Target, an ATP/GTP-binding protein from Enterobacterales: MDVKRYYDFHHRRGVIVESGKVSNLDAMDITAPYTPGALRGGSHVHVFSPNGERVSFTYNDHVMHELDPALDLRNVGVAAPFGPVNVQKQHPREYSGSHWCVLVSKTTPTPQPGSDEINRAYEEGWVGNHALAFIGDTLSPKGEKVPELFIVELPQDEAGWKVAGDAPLSVERKQPCPRHRVVSCSDV

Starting design, a 66-residue minibinder: SSKVAIDVDDDIPADVPVAEFYDRNGRLLAELYLDQVDTVSLDVTPFDYVRVRHPDGSFTRVQIFR

In silico complex, binder last:
Amino acid sequence: MDVKRYYDFHHRRGVIVESGKVSNLDAMDITAPYTPGALRGGSHVHVFSPNGERVSFTYNDHVMHELDPALDLRNVGVAAPFGPVNVQKQHPREYSGSHWCVLVSKTTPTPQPGSDEINRAYEEGWVGNHALAFIGDTLSPKGEKVPELFIVELPQDEAGWKVAGDAPLSVERKQPCPRHRVVSCSDV
Amino acid sequence: SSKVAIDVDDDIPADVPVAEFYDRNGRLLAELYLDQVDTVSLDVTPFDYVRVRHPDGSFTRVQIFR
């Protein structure tokens, strides 16, 4: 019984309504070998980019959770209108979607101290139409957890988007200027 | 035209979340049962706001892009 409850944890998804049409935002494929552009876990906190073309979301991976719950780390993803993404249904929770989804953060349970590796990404927000900011928890050289602001530049075209799904996008760590420190940085 | 991205959170088994579409006067214009996505077409334009009624009776705000 509890195995099915873990599966329900990843039942979160996006639905898009546009011009009277209702479609799944993300596709879901939790069965190997998986489908490029589909998710394999739950998404929530769906937010449009300023121009309405993309949707950001918080993500937890069902497959990683089943492998080892310690590997199910919070990440940030983005859905782009480069679908459809068709999934051959092999499990009741699988479905096709209208958008190609990618993760825009990469996490590890064991960040290297002093590096830009993070064990979770959260508090995502759009920076224009083609960049996303988020907080990532790094480890200092002394091994202390440090929440830091990151910005990721997103591919603008379909070809670049579809490649991004296999590897982390280029991510820049903002030097000590968290969201509230933008106000501090402007203190003159 | 407007578009809406709806968070579907089904942590409570057995029941289906429902998206409710309203006009400016609070009149319910339509309901979308969120287990029927891919098979349903809605004609609810114009509408002024949307909320999701979850199986536990709670509501979620829905962002509308206009």

The binder's first strand pairs with the target strand running from Arg12 to Glu18, through backbone hydrogen bonds from binder Val4, Ile6 and Val8. On one side, binder Leu32, Val37 and Leu42 gather around target Val22. On the other, binder Lys3, Ala5 and Phe65 meet target Phe48.

All structures here are computer models, and every effect on binding is predicted from them rather than measured. Each mutant carries replacements in the binder and is compared with the running best, initially the starting design.

## Leu32→Asn

It seems from the model that Leu32→Asn is unfavorable to binding. Leucine rests against target Val22, whereas the mutant cannot be placed reliably on the target. A shorter, polar amide is probably a poor partner for that hydrophobic side chain.

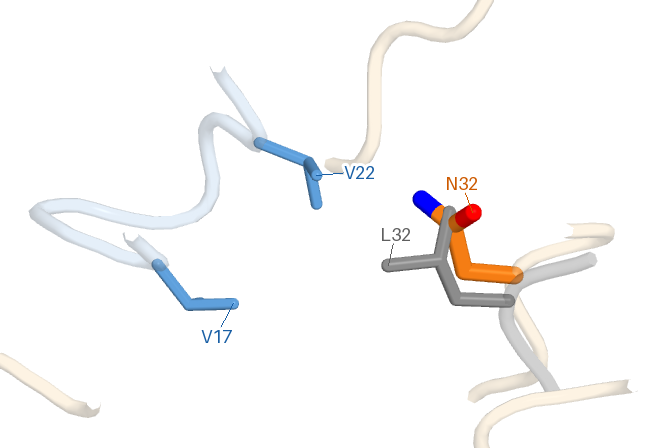
Leu32→Asn near target Val17 and Val22, with the old side chain gray, the new one orange and target residues blue. Each close-up shows one of several predicted models, with close polar atoms joined by dashes; the text follows the consensus of the predictions, so the two can differ.

## Asp11→Gln

With Asp11→Gln in place, the binder is predicted to roughly match the running best. The aspartate only grazes target Asp8 and Phe9, and glutamine finds no lasting partner, so little seems at stake in this pose. The starting design stays.

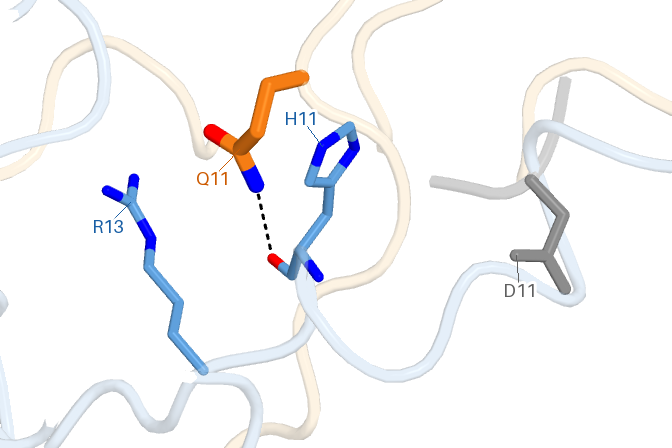
Asp11→Gln near target His11 and Arg13, with the old binder overlaid on the new pose.

## Ser2→Glu and Ile6→Asp

Where Ser2→Glu and Ile6→Asp are made together, predicted affinity slips, and the pose becomes uncertain. Ser2 hardly reaches the target, but the backbone of Ile6 pairs with target Val15. Aspartate is a poor strand former and brings charge beside a valine, making it the likelier cause, though neither replacement is tested alone.

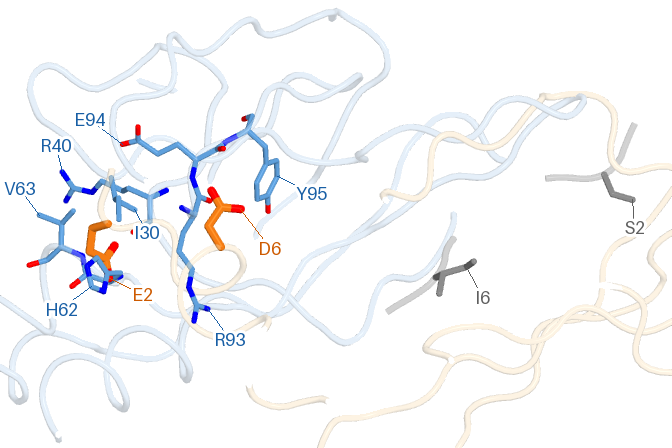
Ser2→Glu and Ile6→Asp overlaid on the earlier pose, with target residues including Arg40, His62 and Arg93.

## Val8→Ile

As long as Val8→Ile is included, the binder is expected to underperform the running best. Val8 shares a backbone hydrogen bond with target Arg13 and fits against Arg13 and Val15. The mutant has no dependable pose, suggesting little room for one more carbon.

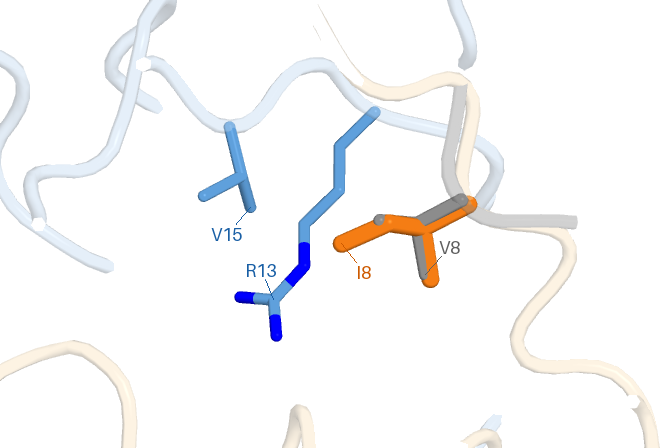
Val8→Ile beside target Arg13 and Val15.

## Val4→Ala

The computed affinity conferred by Val4→Ala far exceeds that of the running best. Both residues make the same backbone hydrogen bond with target Val17, so the differences lie elsewhere. Binder Ala5 now reaches target Val55, binder Asp7 forms a salt bridge with target Arg12, and binder Asp10 pairs its backbone with target His11. Hydrogen bonds from binder Asp7 and Leu34 to target His46 and Arg13, respectively, disappear.

The smaller side chain may let the strand settle differently and extend its pairing. This mutant becomes the running best.

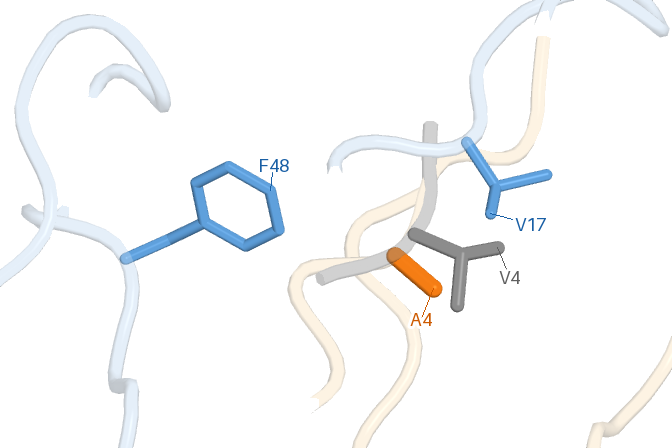
Val4→Ala near target Val17 and Phe48.

## Lys3→Phe

From what the model says, Lys3→Phe likely diminishes binding. Lysine lies along target Glu18, Phe48 and Gly52 and hydrogen-bonds to the Gly52 backbone. Phenylalanine keeps only the contacts with Glu18 and Phe48. Removing the positive charge beside Glu18 may be the main cost.

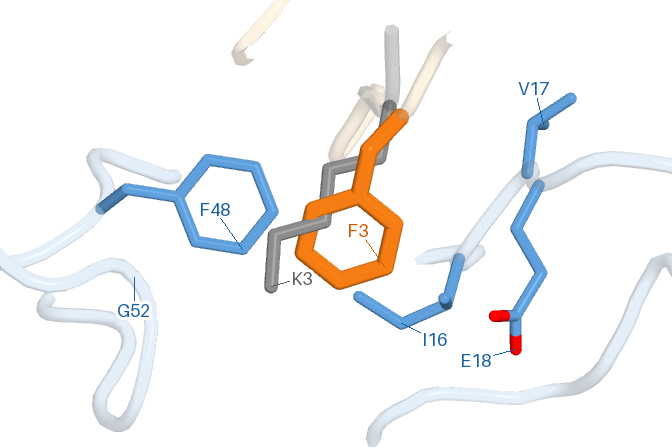
Lys3→Phe among target Glu18, Phe48 and Gly52.

## Phe21→Met

Phe21→Met, when placed in the running best, is predicted to be highly unfavorable to binding. The ring extends from the binder's second strand to target Val17, and with methionine no convincing complex emerges. A flexible chain may fail to replace a rigid ring that could also brace the binder's fold.

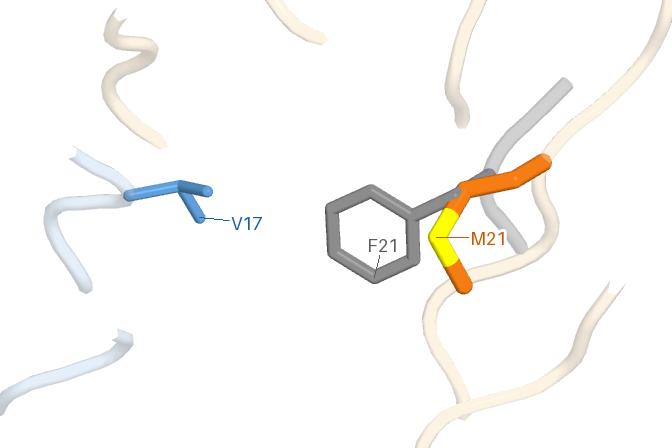
Phe21→Met beside target Val17.

## Asp10→Glu and Val37→Ile

With Asp10→Glu and Val37→Ile in place, the binder appears in the model to outbind the running best. Glu10 keeps the backbone pairing with target His11 and the salt bridge to target Arg93. It gives up another hydrogen bond to His11, but its longer chain lies against target Arg13 and forms a second salt bridge there. Ile37 retains valine's contacts with target Val15, Val22 and Asn24, losing Ser23.

The added bridge is a plausible explanation, but the two effects cannot be separated. Both replacements are carried forward.

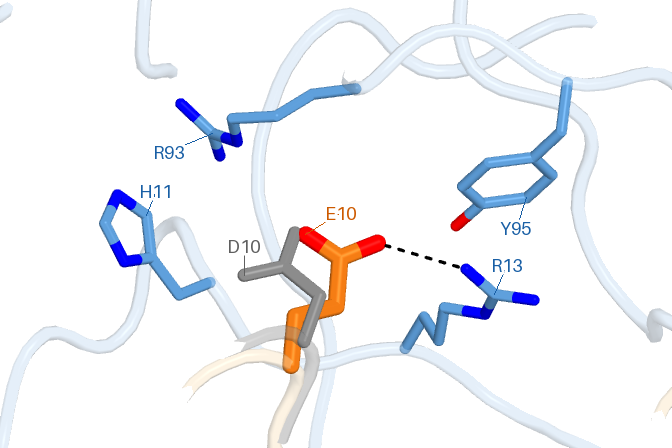
Asp10→Glu among target His11, Arg13, Arg93 and Tyr95.

## Leu32→Arg and Ser41→Glu

Where Leu32→Arg and Ser41→Glu are made, modelled affinity falls sharply. Arg32 still touches target Val22, and Glu41 forms a salt bridge with target Lys21, where serine only brushed Gly20. Other contacts form nearby, but binder Asp7, Glu10 and Asp11 lose interactions with target His46, Arg13 and His11, respectively.

Together with the asparagine result, this suggests that position 32 prefers a hydrophobic residue, although Glu41 may share the responsibility.

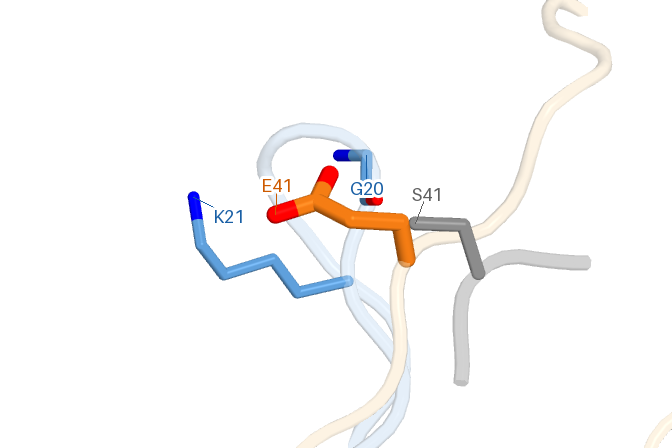
Ser41→Glu beside target Gly20 and Lys21.

## Phe65→Tyr

As long as Phe65→Tyr is included, predicted binding tracks the running best closely. Phenylalanine covers target Phe48, Pro50, Asn51 and Gly52. Tyrosine keeps most of that coverage and hydrogen-bonds to the backbone of Pro50 and Asn51, bonds that may merely replace those made with water. Phe65 stays.

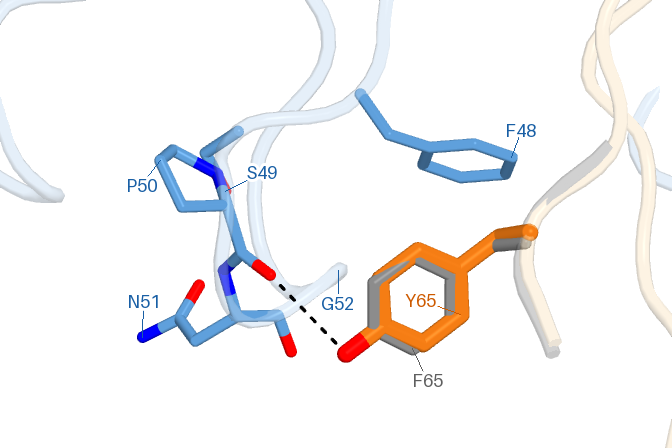
Phe65→Tyr beside the target loop from Phe48 to Gly52.

## Glu10→Lys

The predicted affinity conferred by Glu10→Lys trails that of the running best by a wide margin. Backbone pairing with target His11 survives, but the salt bridges to target Arg13 and Arg93 vanish and the binder shifts. The two arginines probably repel lysine, which points to a need for negative charge here.

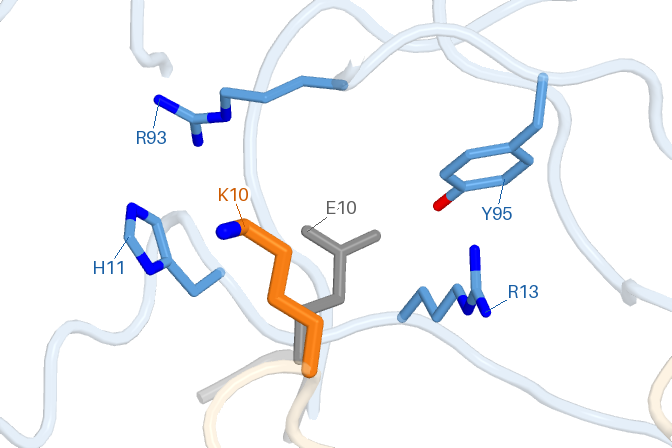
Glu10→Lys among target His11, Arg13, Arg93 and Tyr95.

## Phe65→Leu

From what the model says, Phe65→Leu likely has little effect on binding. Leucine touches only target Phe48, releasing Pro50, Asn51 and Gly52. Since neither adding hydrogen bonds nor shrinking the side chain matters much, that stretch of loop seems to contribute little through this position. Phe65 is again kept.

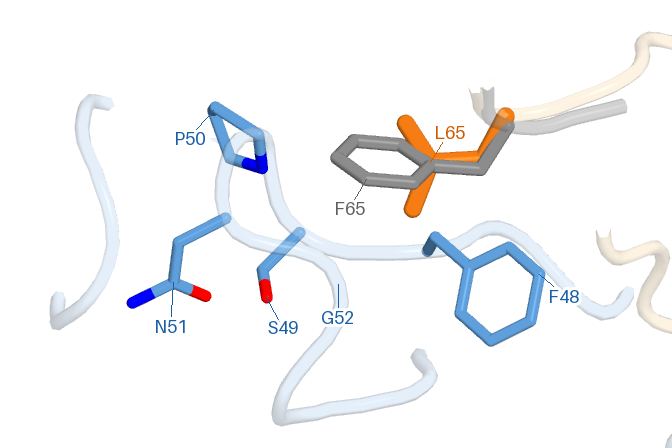
Phe65→Leu beside the target loop from Phe48 to Gly52.

## Asp56→Met

It seems that Asp56→Met, when modelled in the running best, is unfavorable to binding. Aspartate hydrogen-bonds to target Tyr7, while methionine makes no consistent contact. A short polar group apparently suits this spot better than a hydrophobic chain.

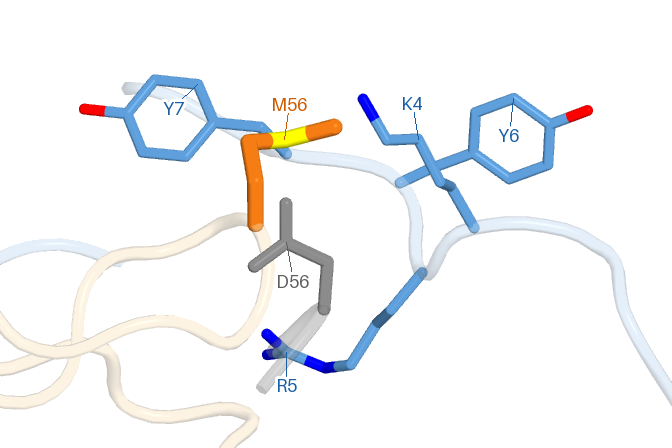
Asp56→Met near target Lys4, Arg5, Tyr6 and Tyr7.

## Lys3→Tyr

With Lys3→Tyr in place, the binder is predicted to underperform the running best. Tyrosine touches target Glu18 and Phe48 and, unlike phenylalanine, preserves the hydrogen bond to the Gly52 backbone. That bond is apparently not enough. Both rings lack lysine's charge and flexibility, either of which could matter beside Glu18.

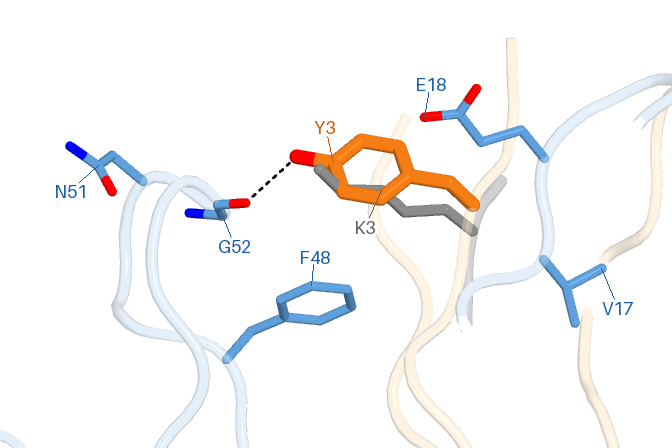
Lys3→Tyr among target Glu18, Phe48 and Gly52.

## Asp38→Gly and Asp56→Glu

Where Asp38→Gly and Asp56→Glu are made, computed affinity drops steeply, and the model cannot settle on a pose. Asp38 pairs its backbone with target Val22 and lies against Ser23 and Asn24, while Asp56 bonds to target Tyr7. Glycine may loosen its loop, and glutamate may overreach the tyrosine. Either or both could be responsible.

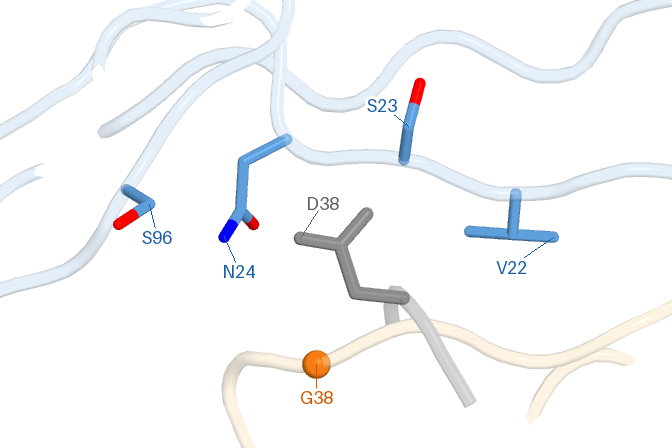
Asp38→Gly near target Val22, Ser23, Asn24 and Ser96.

## Ile6→Leu

As long as Ile6→Leu is included, the binder is expected to outbind the running best. Leucine keeps the backbone hydrogen bond and side-chain contact with target Val15 and also reaches target Val17. Branching one carbon farther out seems to let it cover both valines. This mutant becomes the running best.

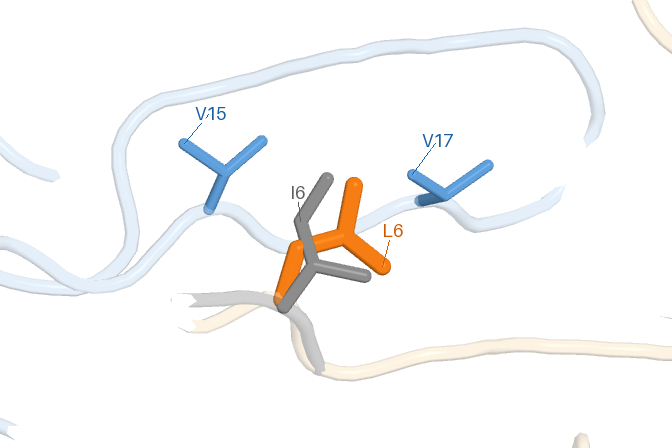
Ile6→Leu beside target Val15 and Val17.

## Lys3→Arg and Ser41→Glu

The predicted affinity conferred by Lys3→Arg and Ser41→Glu about equals that of the running best. Arginine keeps the contacts with target Glu18 and Phe48 and the hydrogen bond to Gly52, and forms a salt bridge with Glu18. Ser41 has no stable partner, and Glu41 only skims target Gly20.

This fits a preference for positive charge at position 3 and casts more suspicion on Arg32 in the earlier pair, though offsetting effects are possible. Neither replacement is kept.

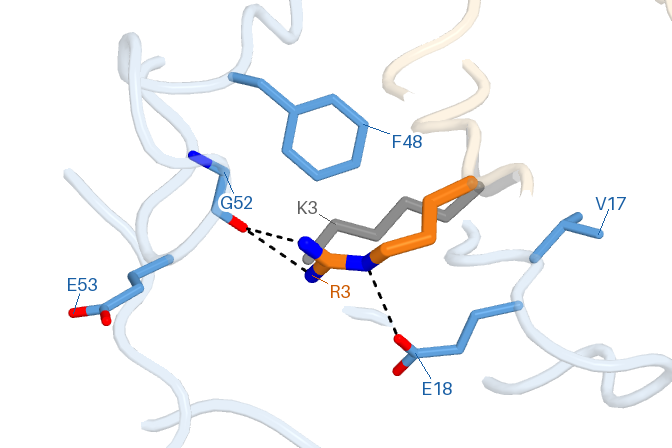
Lys3→Arg among target Glu18, Phe48, Gly52 and Glu53.

## Lys3→Phe and Asp11→Ser

From what the model says, combining Lys3→Phe and Asp11→Ser likely diminishes binding. Phe3 touches target Glu18, Phe48 and Gly52 but lacks lysine's charge and hydrogen bond. Asp11, hardly engaged at the start, by now forms a salt bridge with target Arg5 and a hydrogen bond with target His11. Serine trades these for a contact with target Tyr6. Phe3 alone was already unfavorable, so serine's share is unclear.

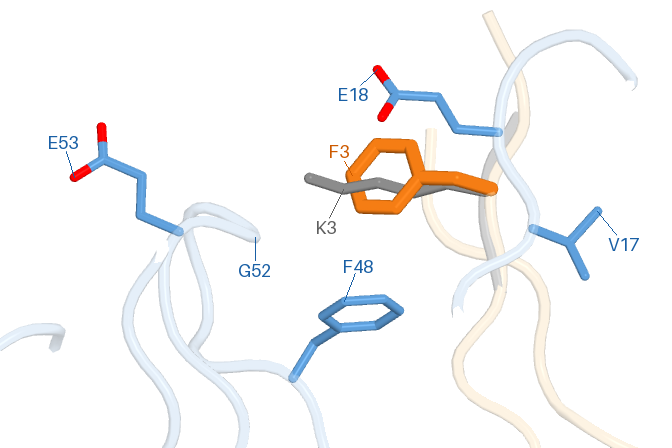
Lys3→Phe among target Glu18, Phe48, Gly52 and Glu53.

## The final design

The best design overall carries Val4→Ala, Ile6→Leu, Asp10→Glu and Val37→Ile. It has a confidently modelled interface and is predicted to bind far better than the starting design.

Final sequence: SSKAALDVDEDIPADVPVAEFYDRNGRLLAELYLDQIDTVSLDVTPFDYVRVRHPDGSFTRVQIFR

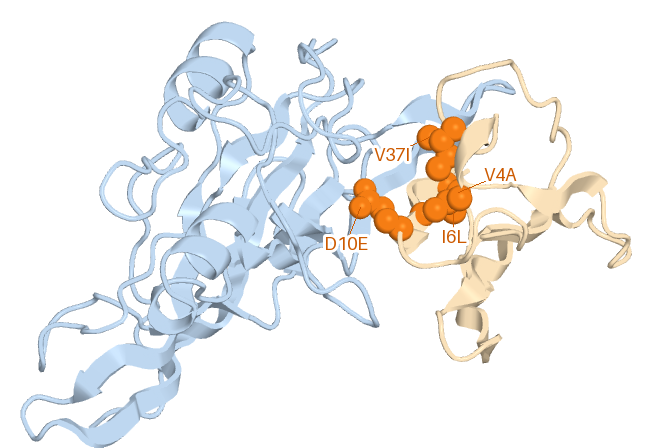
The final complex, with the target pale blue, the binder pale orange and side chains that differ from the start as orange spheres.

## What the target wants

The predictions favor a binder strand that pairs with the target from His11 to Val17, with closely fitted side chains: a small alanine at position 4, leucine at 6 across target Val15 and Val17, and valine rather than isoleucine at 8. Binder Phe21 and Leu32 supply hydrophobic support against target Val17 and Val22, with Ile37 and Asp38 holding the neighboring surface.

They also favor matching charge at both ends of the strand. Binder Glu10 sits between target Arg13 and Arg93, Asp7 and Asp9 meet target Arg12, and Asp11 meets target Arg5. Position 3 suits lysine, or probably arginine, beside target Glu18. Aspartate is preferred at 56, although its bond to target Tyr7 is not evident in the final model. Position 65 accepts phenylalanine, tyrosine or leucine against target Phe48.

The predictions argue against positive charge at binder position 10, aromatic rings at 3, methionine at 21 or 56, and polar residues at 32. Aspartate at 6 and glycine at 38 are also suspect, though each is tested only alongside another replacement.